The target is a bacterial DUF433 domain-containing protein.

Target sequence: MQHEEIIQSNPEILGGVPLFTGTRVPVRSLFDHLEAGDSIDDFLKGFPSVRREQVIALLEISQEVPS

Starting binder sequence: MKMTKEEAKRELRERIEAVPGGRDKEEVIRRMEGFLDEVGDLREAGEDFSPLAEEVIEEFNEERNALYASPDEEDFYDAQARNTALVVLKRLIR

A model of the two together, with the target as the first chain:
């Protein structure tokens, strides 16, 4: 799964805020909800335009980032 | 001071809307925590606001998503305020 299929940013939109591709849902919203104790299923229920595959792929990419 | 379900819902919405564009996430949290304290006091007195919380969560989900879909920058920040309030409100019903 390619990066562009998960996250899209456009400098003309909100200064390039990262969004889930095909949506206007900020990637930050996922992390806000997870930090509050929501499950991935809880998040997807509230954001029906976001696909589970996008969430899983994003989390896998995040785990590959060095500390 | 007693607060009816409709008064509680109106109060919650006013607290969210009073934060200019949702840019101050900490202020939204502080206002939500104050609201949760008031609701907590009423629940200890025998009032049940769980159905109110569920209604607001449903409404804010729809409103937030509609605001995120807007190209207007102010709508984006209004959506963020609703999202923050939602997250705090979900703690109430857990």
């Amino acid at each position: 799964m390619q990066h562009e299929e998960i996250i899209q940013s456009n400098p003309e939109i909100l200064g390039g805020v990262p969004l889930f591709t095909g949506t206007r849902v900020p990637v930050r919203s996922l992390f806000d909800h997870l930090e509050a104790g929501d499950s991935i299923d809880d998040f997807l229920k509230g954001f029906p335009s976001v696909r589970r595959e996008q969430v899983i792929a994003l989390l896998e990419i995040s785990q590959e980032v060095p500390s | 001071m007693k607060m009816t379900k409709e008064e509680a819902k109106r109060e919650l919405r006013e607290r969210i809307e009073a934060v200019p564009g949702g840019r101050d996430k900490e202020e939204v949290i502080r206002r939500m925590e104050g609201f949760l304290d008031e609701v907590g006091d009423l629940r200890e007195a025998g009032e049940d606001f769980s159905p109110l919380a569920e209604e607001v969560i449903e409404e804010f989900n729809e409103e937030r998503n509609a605001l995120y879909a807007s190209p207007d920058e102010e709508d984006f920040y209004d959506a963020q305020a609703r999202n923050t309030a939602l997250v705090v409100l979900k703690r109430l019903i857990r």

All structures and outcomes here are computed, and none is measured in the laboratory.

Trial 1 makes the binder edits Y68G, A69Q and R94G. In helix 3, Y68 rests against target P26 and F47 and hydrogen-bonds to target S29, while A69 grazes target R24. The terminal R94 forms a salt bridge with target D38. Predicted binding is greatly reduced, and the starting design remains the parent sequence. The variant cannot be placed reliably. Losing the aromatic ring and putting flexible glycine in a helix may both contribute.

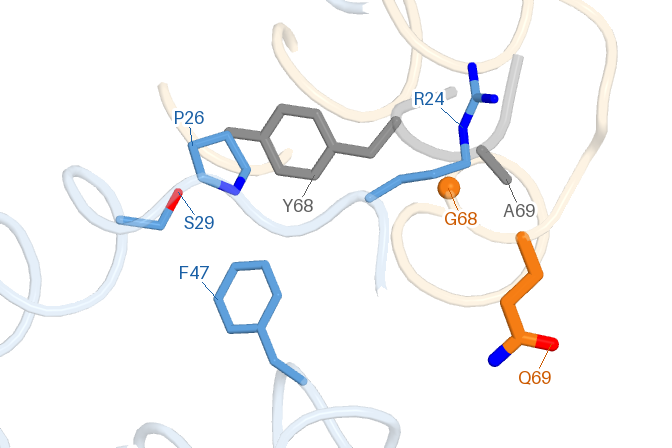
Y68G and A69Q near target R24, P26, S29 and F47, with old side chains gray, new ones orange and target residues blue. These views use one predicted model apiece and draw its polar contacts as dashes; the text counts only contacts that most of the models share.

Trial 2 combines N61I, R64Q and K90L. In helix 3, N61 makes no lasting contact, whereas R64 hydrogen-bonds to the target G46 backbone and lies against target F47. K90, in helix 4, pairs with target D38. The variant ranks far worse, and its binding mode is uncertain. Removing long, positively charged side chains from both helices is a plausible cause.

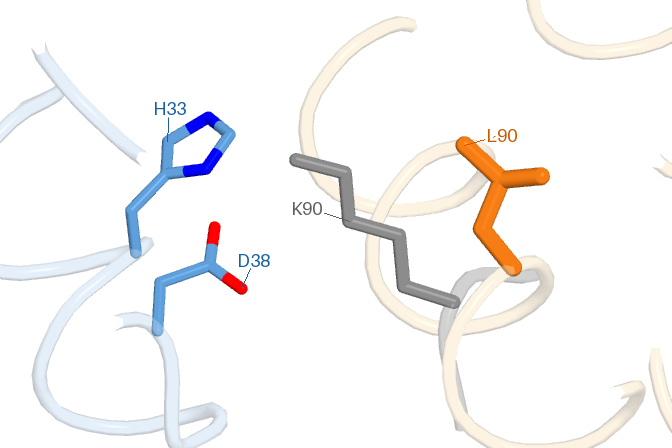
K90L overlaid on the earlier pose, with target H33 and D38.

Trial 3 introduces V87Q, K90L and R94P. V87, in helix 4, touches target H33, and K90 and R94 both form salt bridges with target D38. The edits are predicted to diminish binding sharply. No dependable complex emerges, perhaps because neither leucine nor proline can balance the aspartate's charge.

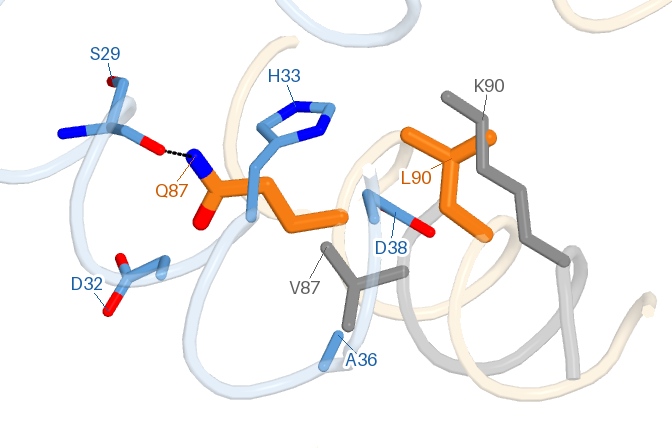
V87Q and K90L near target D32, H33, A36 and D38.

Trial 4 tests F49Y in helix 3 with A81P and K90R in helix 4. Of the original residues, only K90 engages the target, at D38. This variant is predicted to bind worse, and its placement is unclear. Arginine preserves the charge, so distortion of helix 4 by proline is a likelier explanation, though untested alone.

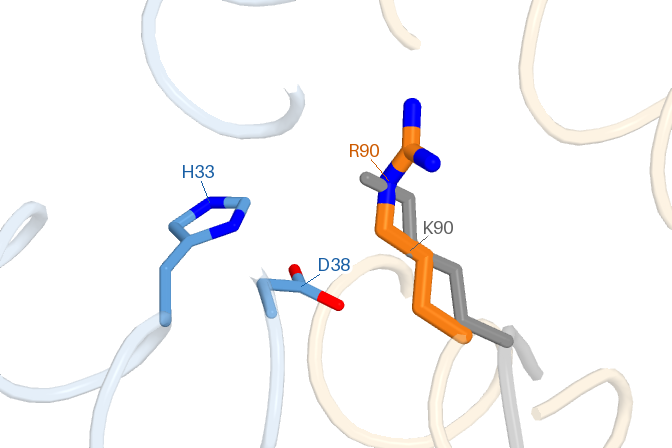
K90R beside target H33 and D38.

Trial 5 makes R64L, N83S and V87F. R64 meets target G46 and F47, while N83, in helix 4, hydrogen-bonds to target H33, which V87 also touches. Predicted binding is much reduced, with no trustworthy pose. Leucine cannot make the arginine's hydrogen bond, serine has less reach than asparagine, and phenylalanine may crowd the histidine.

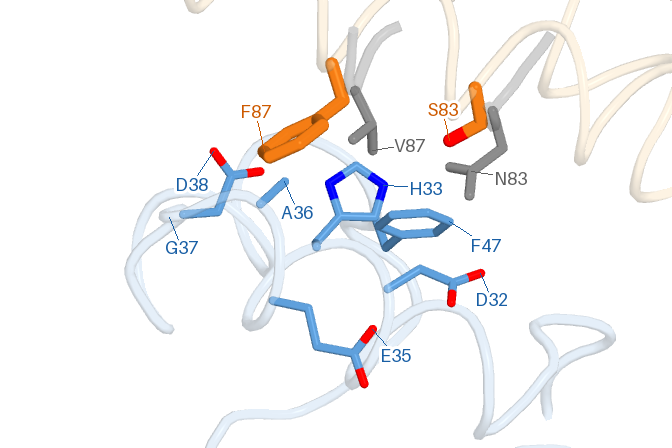
V87F and N83S overlaid on the earlier pose, with target D32, H33, A36 and F47.

Trial 6 pairs E11L with N83D. E11, in helix 1, has no stable target partner, and N83 hydrogen-bonds to target H33. The variant ranks better and becomes the parent sequence. D83 lies against target H33 and hydrogen-bonds to both it and target S29, despite the like charge of target D32 nearby. A carboxylate is a strong acceptor, which probably suits these donors on the target helix. L11 makes no contact, but an indirect contribution remains possible.

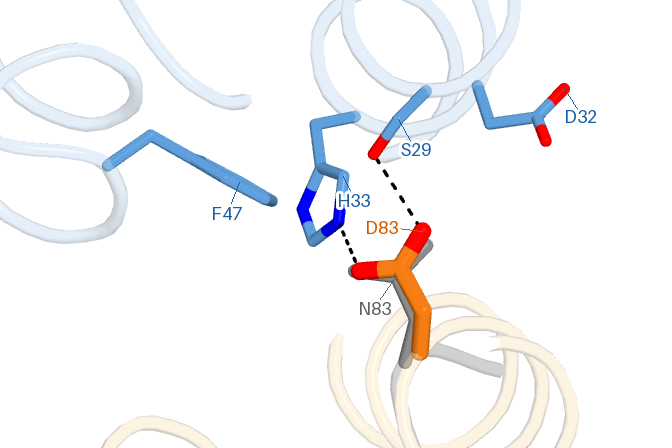
N83D among target S29, D32, H33 and F47.

Trial 7 applies F76N and V87A in helix 4. F76 covers target loop residues L14 and P26, and V87 now rests against target D32 and H33. Predicted binding is essentially unchanged, so the parent sequence stays. A87 keeps the valine's partners. N76 gives up target P26 but retains L14 and hydrogen-bonds to the target R24 backbone. This polar contact, along with new ones from binder K25 to target E35 and binder E73 to the target L14 backbone, may offset the lost ring.

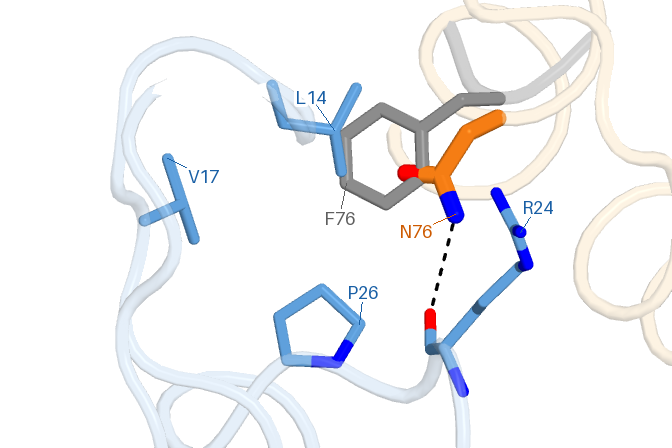
F76N beside target L14, V17, R24 and P26.

Trial 8 combines N65V, E73D and R94A. N65, in helix 3, hydrogen-bonds to the target G46 backbone, and E73, in helix 4, brushes target L14. R94 now bonds to the target A36 backbone and touches target G37. The edits are predicted to diminish binding greatly, leaving the pose unresolved. Valine and alanine have no side-chain donors, so lost bonds to the target backbone may be responsible.

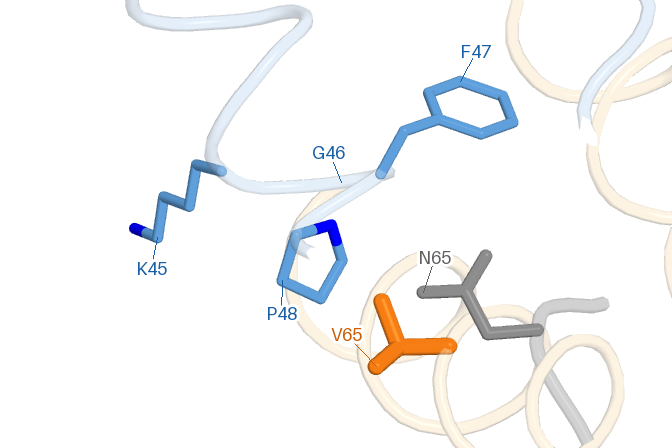
N65V near target K45, G46, F47 and P48.

Trial 9 makes R64Q and V87L, changing the residues that meet target G46 and F47 and target D32 and H33, respectively. The variant ranks worse. Q64 loses hold of the target, while L87 extends to target A36. Binder N65, D83 and K90 lose hydrogen bonds to target G46, S29 and H33, respectively, and a new salt bridge from binder E58 to target K45 evidently does not compensate. The shorter, neutral glutamine or the bulkier leucine may shift the interface.

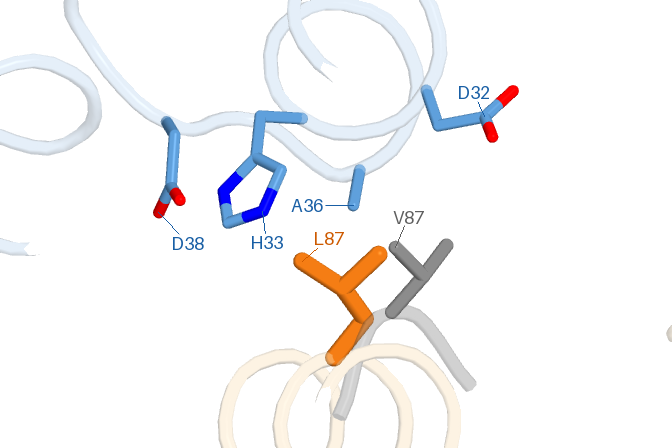
V87L beside target D32, H33, A36 and D38.

Trial 10 introduces F76M, D83W and L86Q, all in helix 4. F76 contacts target L14 and P26, D83 bonds to target S29 and H33, and L86 skims target H33. Predicted binding is severely reduced, and the complex is poorly defined. Tryptophan is the likeliest cause, since it puts a large ring where a small acceptor sat.

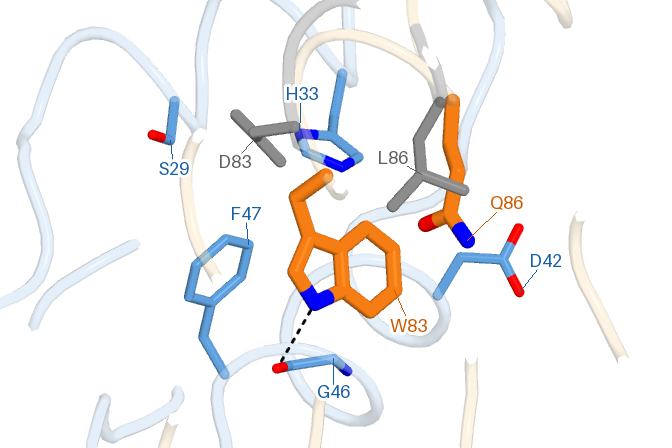
D83W and L86Q near target S29, H33 and F47.

Trial 11 pairs Y68F with R94K. Y68 touches target P26 and bonds through its backbone to target R24, while R94 meets target A36 and G37. The variant ranks about level with the parent sequence, which is retained. F68 lies against target P26 and F47, suggesting that a ring suffices there without the hydroxyl. K94 only grazes target A36, G37 and D38, so the arginine's hydrogen bond appears dispensable.

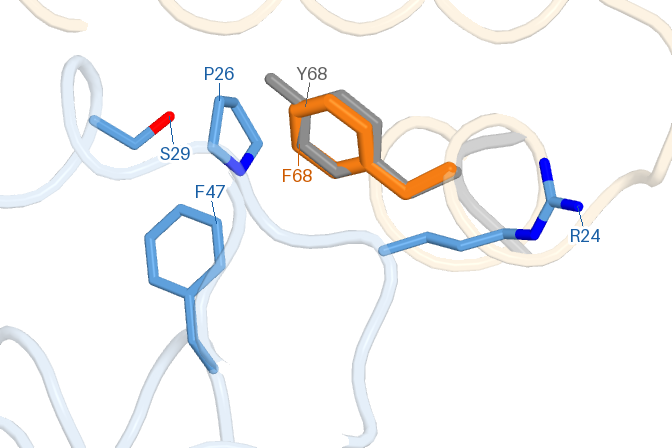
Y68F among target R24, P26, S29 and F47.

Trial 12 tests R64K, T84I and V87I. R64 engages target G46 and F47, V87 touches target D32 and H33, and T84, in helix 4, has no regular contact. Predicted binding holds steady, and the edits are not kept. K64 and I87 preserve their predecessors' contacts, and I84 adds none. Lysine apparently has the length and donor group to stand in for arginine.

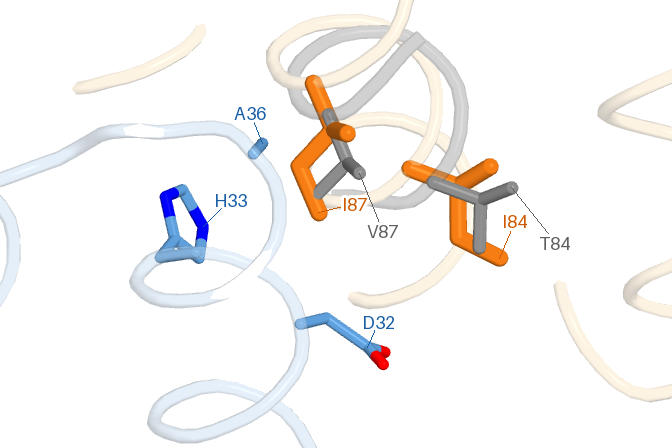
V87I and T84I near target D32, H33 and A36.

Trial 13 combines R64P and V87I, again at the positions facing target G46 and F47 and target D32 and H33. This variant is predicted to bind worse. I87 keeps its partners, but P64 disengages and binder N65 loses its bond to target G46. Because V87I was tolerated in trial 12, proline is the probable cause: it donates no hydrogen bond and may bend helix 3.

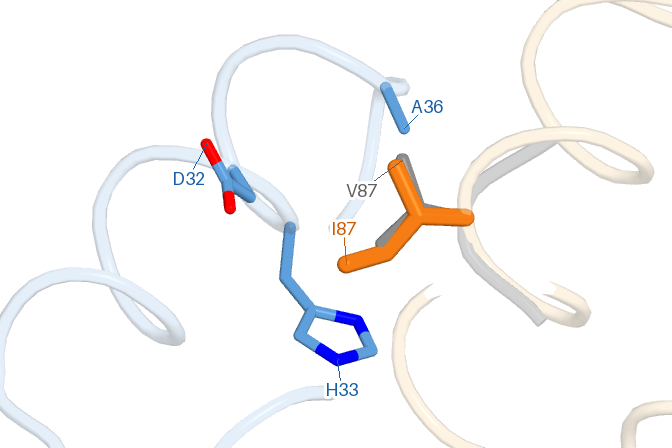
V87I beside target D32, H33 and A36.

Trial 14 makes E14R in helix 1, F35Y in helix 2 and T84I in helix 4. None of the original residues makes lasting contact with the target. The edits are predicted to boost binding greatly and are carried into the parent sequence. The new side chains make no such contact either. However, binder R15 replaces binder K25 as the salt-bridge partner of target D32, despite approaching the like-charged target R28, and binder Y68 trades its backbone bond to target R24 for packing. The edits may reposition helix 1 or stabilize the fold, but the contacts do not show which edit matters.

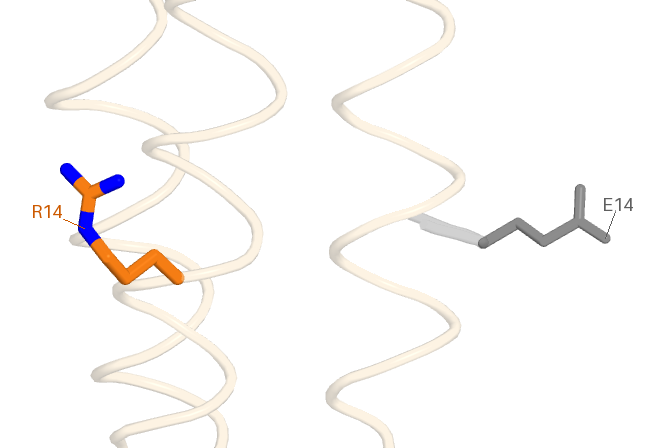
E14R with the earlier binder overlaid on the new pose, and no target residue near enough to draw.

Trial 15 applies S70K, F76Y and K90P. S70, in the loop before helix 4, grazes target R24, and F76 covers target L14 and P26. K90 hydrogen-bonds to target H33 and pairs with target D38. The variant ranks far worse. K70 remains peripheral and Y76 adds a bond to the target R24 backbone, but P90 touches only target A36. Packing by binder Y68, E73 and R91 is also lost. Proline probably does the most harm, removing the lysine's polar contacts and disturbing helix 4.

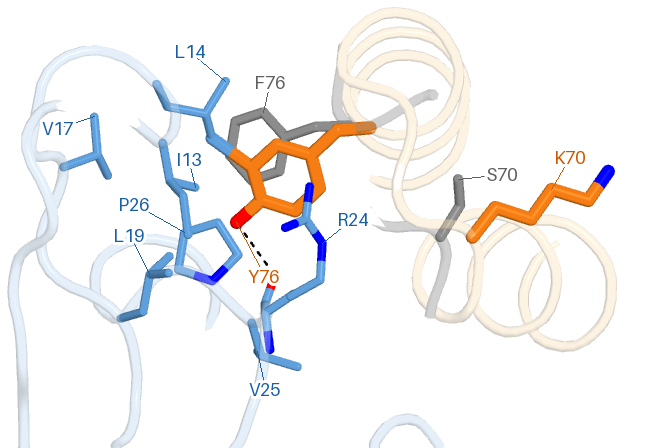
F76Y and S70K near target L14, R24 and P26.

Trial 16 pairs R15I with D83N. R15, in helix 1, forms a salt bridge with target D32, and D83 bonds to target S29 and H33. Predicted binding is greatly reduced, and the variant has no well-supported pose. Isoleucine cannot pair with aspartate, and asparagine is a weaker acceptor, so either edit could contribute.

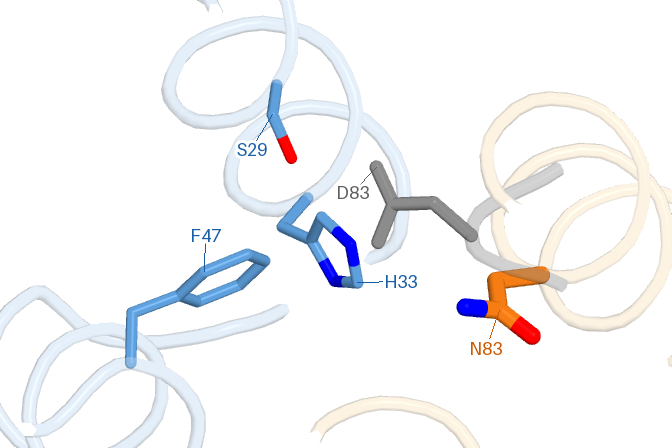
D83N overlaid on the earlier pose, with target S29, H33 and F47.

The best design comes from trial 14 and carries E11L, E14R, F35Y, N83D and T84I. It ranks far better than the starting design and has a confidently modelled interface.

Final binder sequence: MKMTKEEAKRLLRRRIEAVPGGRDKEEVIRRMEGYLDEVGDLREAGEDFSPLAEEVIEEFNEERNALYASPDEEDFYDAQARDIALVVLKRLIR

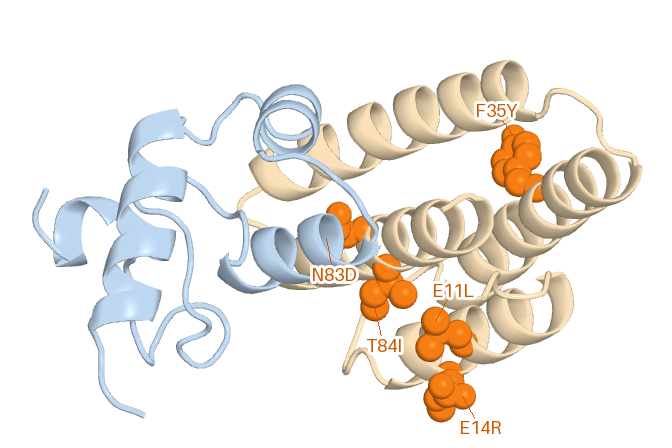
The final complex, with the target pale blue, the binder pale orange and side chains that differ from the start as orange spheres.

Against this target, the predictions favor a small acceptor, aspartate, at binder position 83 for target S29 and H33, flanked by positive charges: R15 for target D32 and K90 for target D38. At target G46 and F47, they favor arginine or lysine at binder position 64, with N65 also bonding to the G46 backbone. Binder position 68 suits tyrosine or phenylalanine against target P26, and position 87 suits alanine, valine or isoleucine against target D32 and H33. Binder position 76, facing target L14, accepts phenylalanine or asparagine. Positions outside the interface also deserve attention, since editing them gives the largest predicted gain.

The predictions disfavor proline within helices 3 and 4, large rings at binder positions 83 and 87, and uncharged replacements for binder R15, R64 and K90. Because every trial combines edits, these preferences for individual positions remain inferences.